# A nanobody against the ribosome assembly protein YhbY

Target, YhbY from Methanobacteriales (possibly a single domain): MNRALSAMTINIGKSGINENVIEEIKRQLKDKEILKLRFSKNISSQKESYISQIIEKSNSKLIDLRGNVAVIIKKKR

Starting nanobody: QVQLQESGGGLVQAGGSLRLSCAVSGIAVSKLDTYWYRQAPGKQRELVAIILSKGTTTYADSAKGRFTISRDNTKNTVYLQMDNLKPEDTAVYYCNALDGSVEYWGQGTQVTVSS

Computed backbone of the complex, before any changes:
Amino acid sequence: MNRALSAMTINIGKSGINENVIEEIKRQLKDKEILKLRFSKNISSQKESYISQIIEKSNSKLIDLRGNVAVIIKKKR
Amino acid sequence: QVQLQESGGGLVQAGGSLRLSCAVSGIAVSKLDTYWYRQAPGKQRELVAIILSKGTTTYADSAKGRFTISRDNTKNTVYLQMDNLKPEDTAVYYCNALDGSVEYWGQGTQVTVSS
Repeated sequence: MNRALSAMTINIGKSGINENVIEEIKRQLKDKEILKLRFSKNISSQKESYISQIIEKSNSKLIDLRGNVAVIIKKKR
Repeated sequence: QVQLQESGGGLVQAGGSLRLSCAVSGIAVSKLDTYWYRQAPGKQRELVAIILSKGTTTYADSAKGRFTISRDNTKNTVYLQMDNLKPEDTAVYYCNALDGSVEYWGQGTQVTVSS
């Protein structure tokens, strides 16, 4: 499935995730159903923690992780 | 039709270990993105671990370093090895899987960790 290739990307940097980032992810998932998350190289060791927090707080699923790019989808009801 | 059946839960003392199994029928487990969730009484369900169809694994902070997700394609089963268990790990553990966008859930297995 190549929907991920055209998906919008949200960049996650040194600031990590906060309420504003989570709300933006939720908003984009509601609209687009699929998102890419790009983690900067300097936080690569923390990306698993951020991924788990994001998918819990945004009620989404991880479907791909390659390097520092994760793909998440909106949970269907 | 696809079914997920968890097993391996039980009562264990703090510091102990358990291995949970999620036996899959109706589809090759290698085609699934598989997730372990847990839910303690009165709390929201939380992610524990992920194994994607291609084999990539990811862990929640609460599990990292103590739990290991793995898959045996010959037995069509996903495992969650839980070591150094703590009372806060007490929960019903659920196996969850995606085949593309189609989602499947098991019925859960109780894990109780006593002090």

The site on the target comprised a helix running through Glu48 to Glu56, a strand from Lys61 to Arg66, and another strand carrying Ile73, followed by a loop. The nanobody met the helix with framework and CDR2 residues, while all three CDRs reached the first strand. Numbering is sequential along each chain, with no antibody scheme applied.

All structures and binding effects described here were predicted by computation, not measured in experiments. Each step was compared with the working design, the best one up to that point, and all mutations were in the nanobody.

## CDR2 and CDR3 along the strands

Step 1 combined L52R and Y59W in CDR2 with L98H in CDR3, and ranked far worse than the start. The nanobody's Leu52 had lain against target Leu62, Ile63 and Asp64, its Leu98 against target Lys61, and its Tyr59 backbone had hydrogen-bonded to target Glu48. No reliable pose emerged. Replacing nonpolar contacts with polar groups may have been costly, but no single mutation could be blamed.

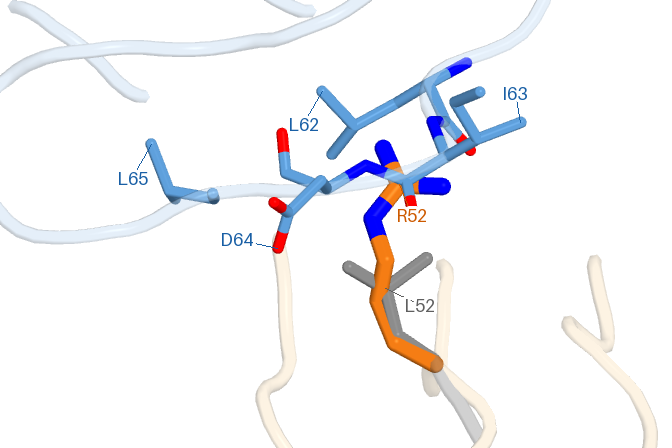
L52R laid onto the earlier pose near target Leu62, Ile63, Asp64 and Leu65, with the old side chain gray, the new one orange and target residues blue. The close-ups each come from a single predicted structure, whose polar contacts are dashed; the discussion ignores those that don't recur across predictions.

Step 2 paired T58V in CDR2 with G100P in CDR3. It was computed to be favorable and became the working design. Thr58 had touched target Glu48; valine kept that contact and added target Leu62. Swapping a hydroxyl for a methyl plausibly suited this leucine neighbor. Pro100 made no lasting contact, though proline can stiffen a loop, so either mutation could have contributed.

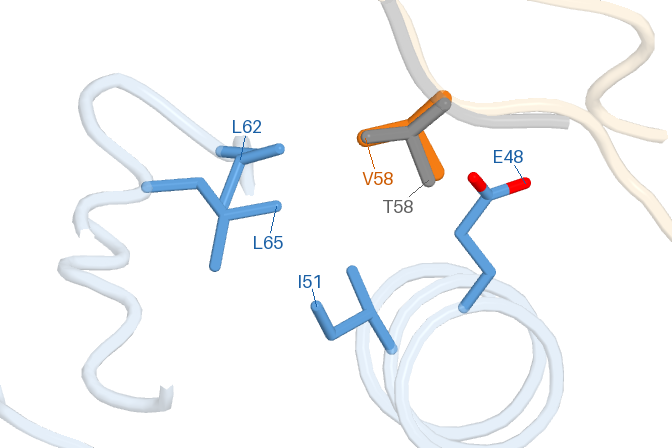
T58V beside target Glu48, Ile51, Leu62 and Leu65.

In step 3, T56D in CDR2 was predicted to be severely damaging. Thr56 had rested on target Leu65, and with aspartate the complex could not be placed with confidence. A carboxylate was probably a poor partner for leucine, which offers nothing to replace the water a charged group gives up.

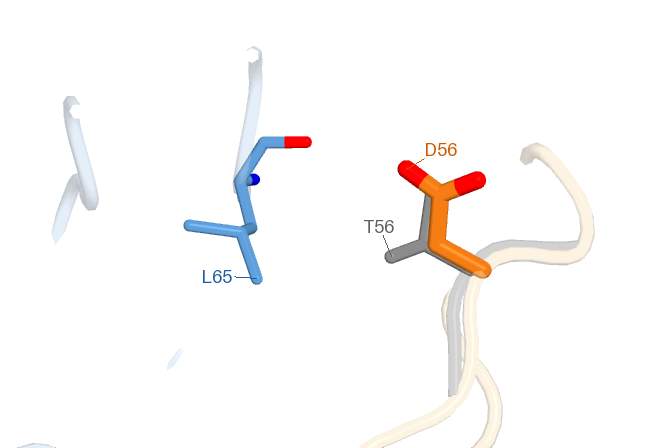
T56D laid onto the earlier pose beside target Leu65.

With L98F in step 4, the modelled interaction got stronger, and the mutation was kept. In the working design, CDR3's Leu98 had touched only target Ile73, whereas phenylalanine reached Lys61 as well. The broad ring seemed to suit both the isoleucine and the lysine's hydrocarbon stem. Elsewhere, nanobody Val58 gained target Ile51 and nanobody Glu103 paired with target Lys75, while framework Leu47 lost target Glu56.

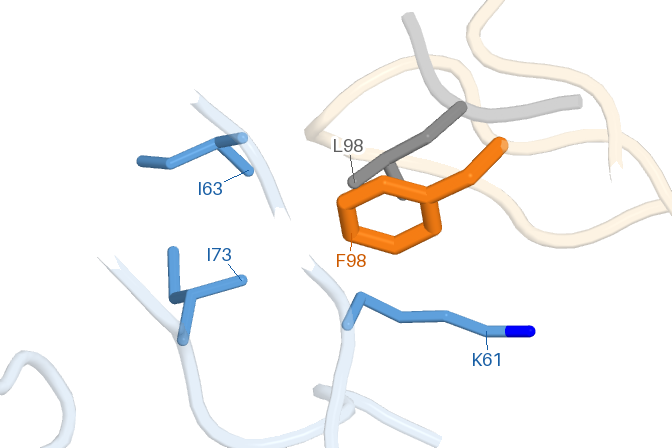
L98F among target Lys61, Ile63 and Ile73.

## CDR1 and the strand's charged residues

Step 5 brought together D33V in CDR1, K54S in CDR2 and D99R in CDR3, and was disfavored by the calculation. Serine gave up Lys54's salt bridge to target Asp64, along with its closeness to the like-charged Arg66. Position 33 only grazed target Leu62 and Ile63 either way, and position 99 made no lasting contact. Nanobody Leu47 regained target Glu56 and nanobody Leu52 reached Leu65, while Val58 lost target Ile51. These mixed changes singled out no cause.

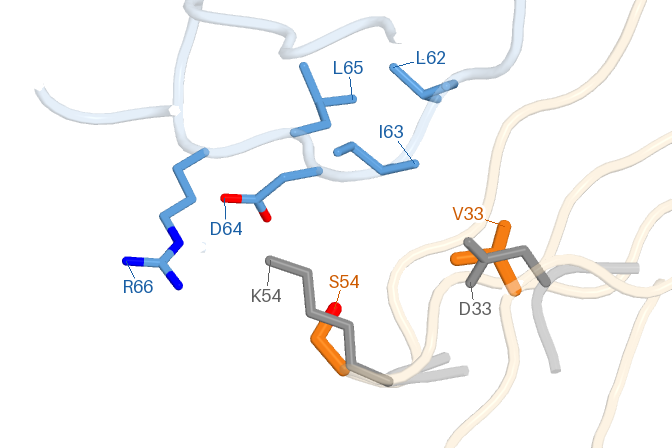
K54S and D33V along target Leu62, Ile63, Asp64, Leu65 and Arg66.

Y35I in CDR1 and T56M in CDR2, tried in step 6, were computed to be strongly unfavorable. Tyr35 had lain against target Lys61 and hydrogen-bonded to the backbone of Leu62, a bond no isoleucine side chain can make. The nanobody shifted to another pose, with Ile35 on target Ile63 and Met56 on target Arg3, away from Leu65. Losing the tyrosine's anchor was a plausible cause, though it was not tested alone.

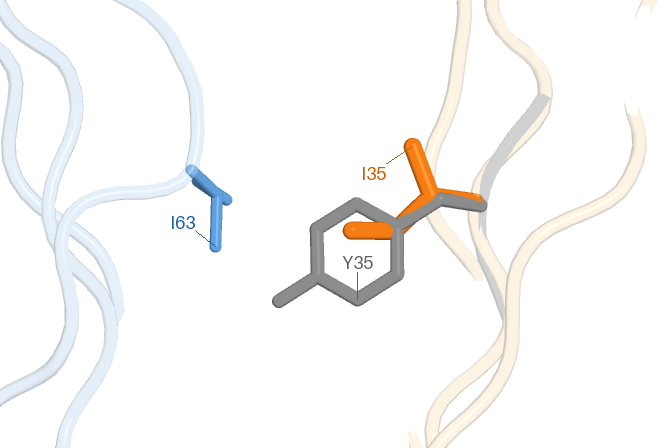
Y35I near target Ile63, with the old nanobody laid onto the new pose.

Step 7 introduced L32Y and D33V in CDR1 with V102A in CDR3. It ranked better, and all three were carried forward. Positions 32 and 102 made no lasting contact, and Val33 merely brushed target Leu62 and Ile63, so direct contacts did not explain the gain. Nanobody Leu47 recovered its packing and backbone hydrogen bond with target Glu56, and nanobody Leu52 reached Leu65, although Glu103 lost target Lys75. The same gains had accompanied D33V in step 5, hinting that removing this charge subtly adjusted the fit.

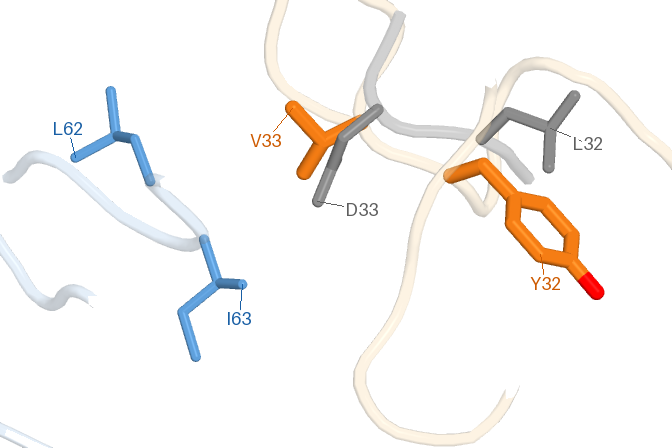
D33V and L32Y near target Leu62 and Ile63.

Step 8 tested K54S alone, and it was predicted to be tolerated, with no real change in rank. Lys54 had formed a salt bridge with target Asp64 and a hydrogen bond to the Leu65 backbone; serine kept neither. Relief from repulsion by target Arg66 may have offset the loss. The working design retained lysine.

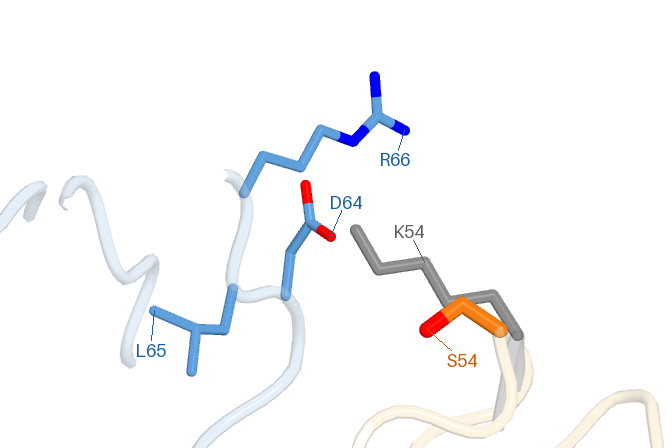
K54S beside target Asp64, Leu65 and Arg66.

## The CDR2 face and its flanks

After I50L in step 9, the modelled interaction was about as strong as before, and the mutation was not adopted. Both isomers packed against target Leu62, suggesting that this CDR2 position accepted either hydrophobic shape. Framework Lys64 gained packing against target Glu48, while nanobody Leu47 lost Glu56 and Val58 lost Leu62.

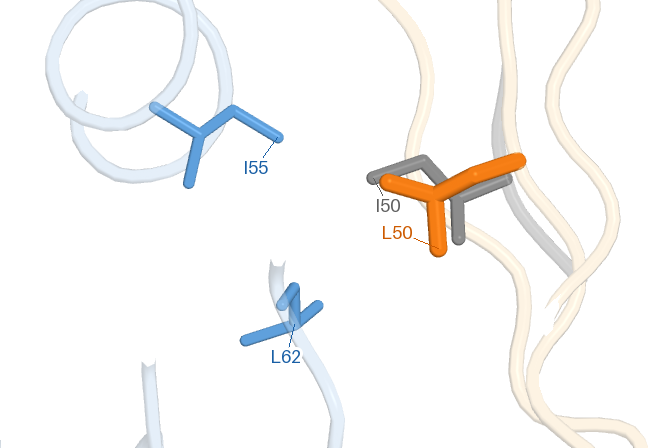
I50L next to target Ile55 and Leu62.

Step 10 joined K54S to E103D in CDR3 and ranked level with the working design, which stayed unchanged. Ser54 again lost its target partners, and the shorter Asp103 no longer made Glu103's salt bridges to target Lys61 and Arg77. These ion pairs apparently added little, as is common where water competes for the charges.

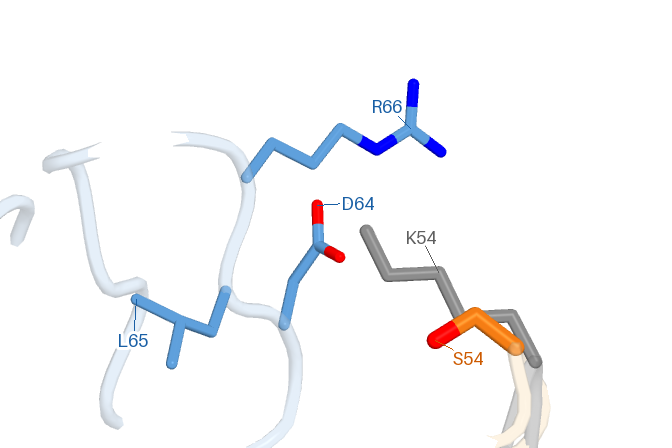
K54S with target Asp64, Leu65 and Arg66.

The calculation heavily disfavored step 11, which combined V58K, P100Y and E103V. Nanobody Val58 had packed against target Glu48 and Leu62, Pro100 had by now settled on target Ile73, and Glu103 had held its salt bridges. The variant yielded no dependable pose. Since those bridges had seemed dispensable in step 10, the charge at 58 or the bulk at 100 were likelier causes.

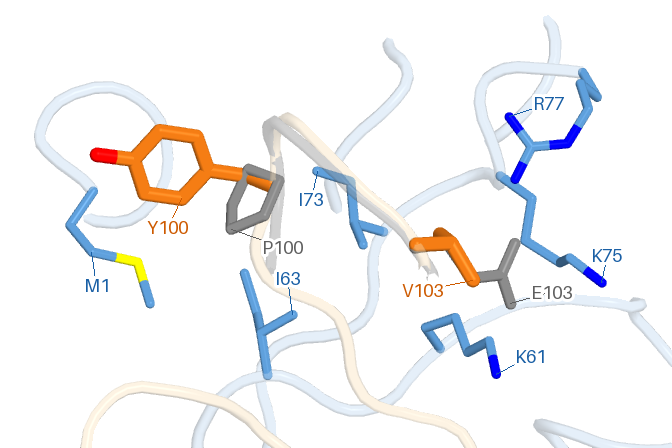
E103V and P100Y laid onto the earlier pose near target Lys61, Ile63, Ile73, Lys75 and Arg77.

Step 12, V58K with Y59H, also ranked far worse and left the pose uncertain. Nanobody Tyr59 had bonded to target Glu48 through its backbone, which histidine could in principle do too. Suspicion therefore fell on the recurring V58K: lysine might pair with Glu48, but would replace a compact nonpolar contact on target Leu62. It was never tested alone.

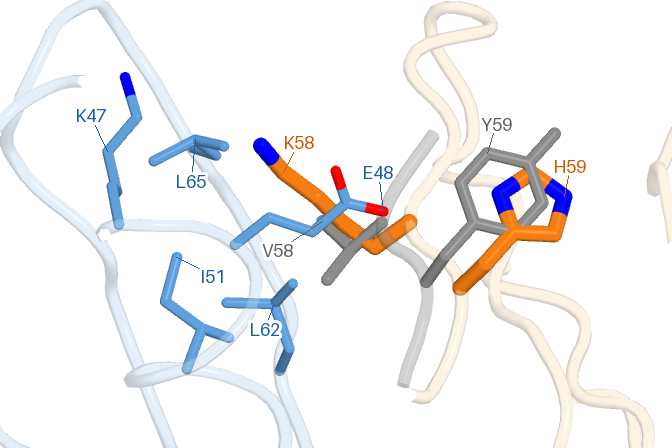
V58K and Y59H near target Lys47, Glu48, Ile51, Leu62 and Leu65.

## Around target Lys61, Ile63 and Ile73

Step 13 made the single mutation F98A, and the modelled interaction became much weaker. The CDR3 ring had spanned target Lys61, Ile63 and Ile73, and alanine held none of them. Nanobody Pro100 also lost Ile73, and Val58 lost Leu62. Together with step 4, this suggested that a large hydrophobic side chain here supported the wider interface.

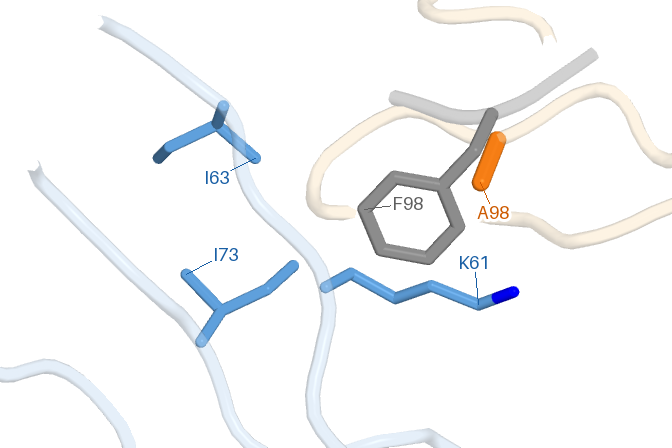
F98A facing target Lys61, Ile63 and Ile73.

P100E, in step 14, was computed to be unfavorable. Glutamate still touched target Ile73 and even added a salt bridge to target Arg3. That ion pair perhaps failed to repay the loss of proline's rigidity or the cost of placing a charge beside isoleucine.

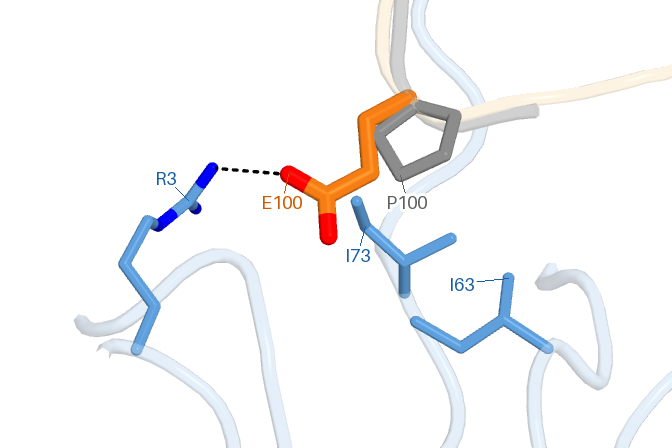
P100E with target Arg3, Ile63 and Ile73.

Step 15 coupled V33F in CDR1 with N96S in CDR3 and was predicted to be highly damaging. Phe33 packed against target Ile63, but the shorter Ser96 lost Asn96's hydrogen bond to target Lys61. Nanobody Leu52 and Lys54 both lost contact with target Leu65, and framework Arg45 approached the like-charged target Lys75. The missing bond, or a ring nudging CDR2 away, could have been responsible.

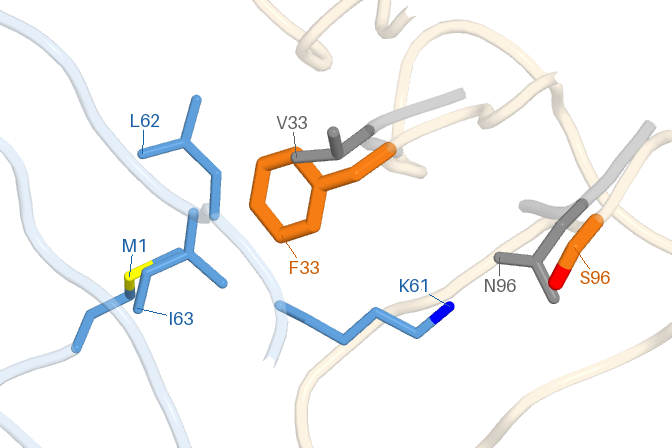
V33F and N96S near target Met1, Lys61, Leu62 and Ile63.

In step 16, V33L, T57R and P100E together ranked far worse. Leu33 packed against target Ile63, CDR2's position 57 still only skimmed target Glu48, and Glu100 again paired with target Arg3. Nanobody Lys54 lost its bonds to target Asp64 and Leu65. P100E had been costly alone, but as in step 15, a larger residue at 33 also coincided with loosened CDR2 contacts.

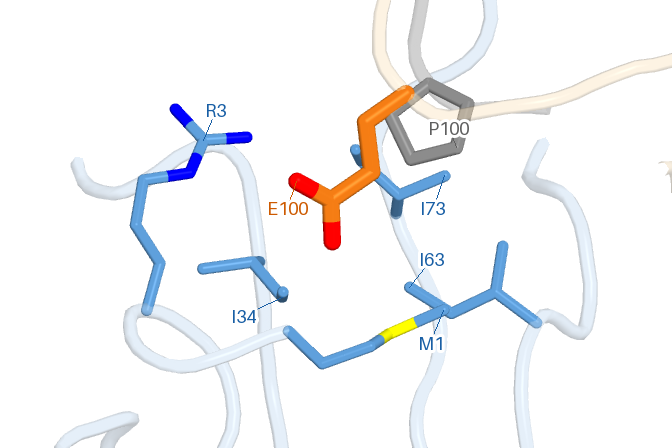
P100E near target Met1, Arg3, Ile34, Ile63 and Ile73.

Step 17 combined K54D, Y59K and F98E, and was strongly disfavored by the calculation. Asp54 put a negative charge near target Asp64, while Lys59 preserved the backbone bond to target Glu48. Glu98 formed a salt bridge with target Lys61 but abandoned Ile63 and Ile73, and nanobody Glu103 lost its own bridge to Lys61. Lost hydrophobic cover and added repulsion probably both contributed.

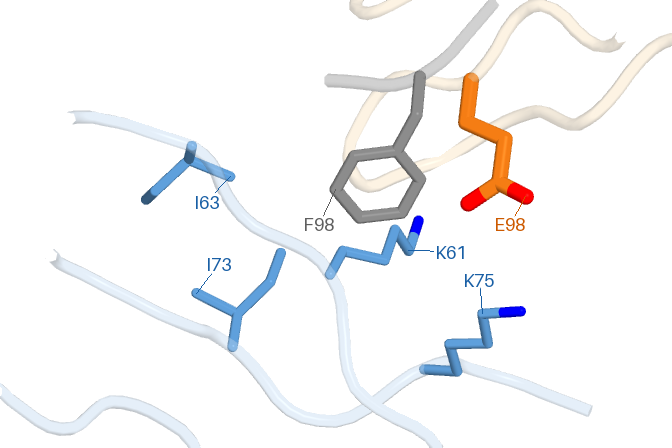
F98E among target Lys61, Ile63, Ile73 and Lys75.

## The whole interface

The best design was the one from step 7, carrying L32Y, D33V, T58V, L98F, G100P and V102A. It ranked far better than the start, with a confidently predicted interface.

Final nanobody: QVQLQESGGGLVQAGGSLRLSCAVSGIAVSKYVTYWYRQAPGKQRELVAIILSKGTTVYADSAKGRFTISRDNTKNTVYLQMDNLKPEDTAVYYCNAFDPSAEYWGQGTQVTVSS

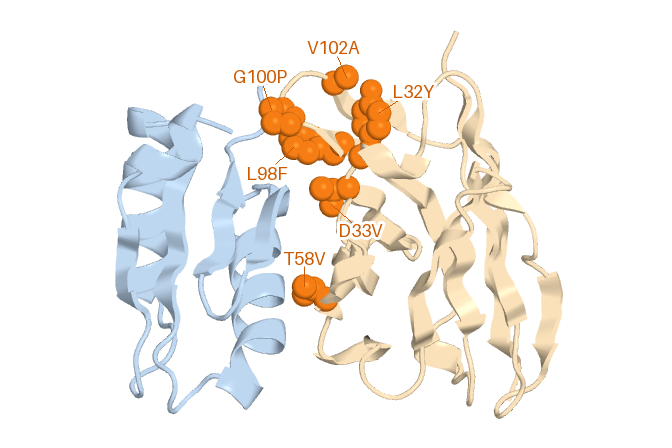
The final complex, with the target pale blue, the nanobody pale orange and side chains that differ from the start as orange spheres.

The predictions favored nonpolar cover for the target's strands. The clearest case was a large hydrophobic side chain at nanobody position 98, with Phe spanning target Lys61, Ile63 and Ile73, and Pro100 alongside. Nanobody Val58, Leu52 and either Ile or Leu at 50 covered target Leu62. The best design also retained Tyr35, Tyr37 and Asn96 as hydrogen-bond partners for target Lys61 and the Leu62 backbone, and Leu47 against the helix, though none was tested alone.

The salt bridges from nanobody positions 54 and 103 appeared optional, and new ones at 98 and 100 did not rescue their variants. The calculations argued against acidic residues at 56 and 100 and a small one at 98. On the weaker evidence of combined mutations, they also discouraged charge at 52, 58 and 98, an acid at 54, replacing Tyr35, and anything larger than valine at 33.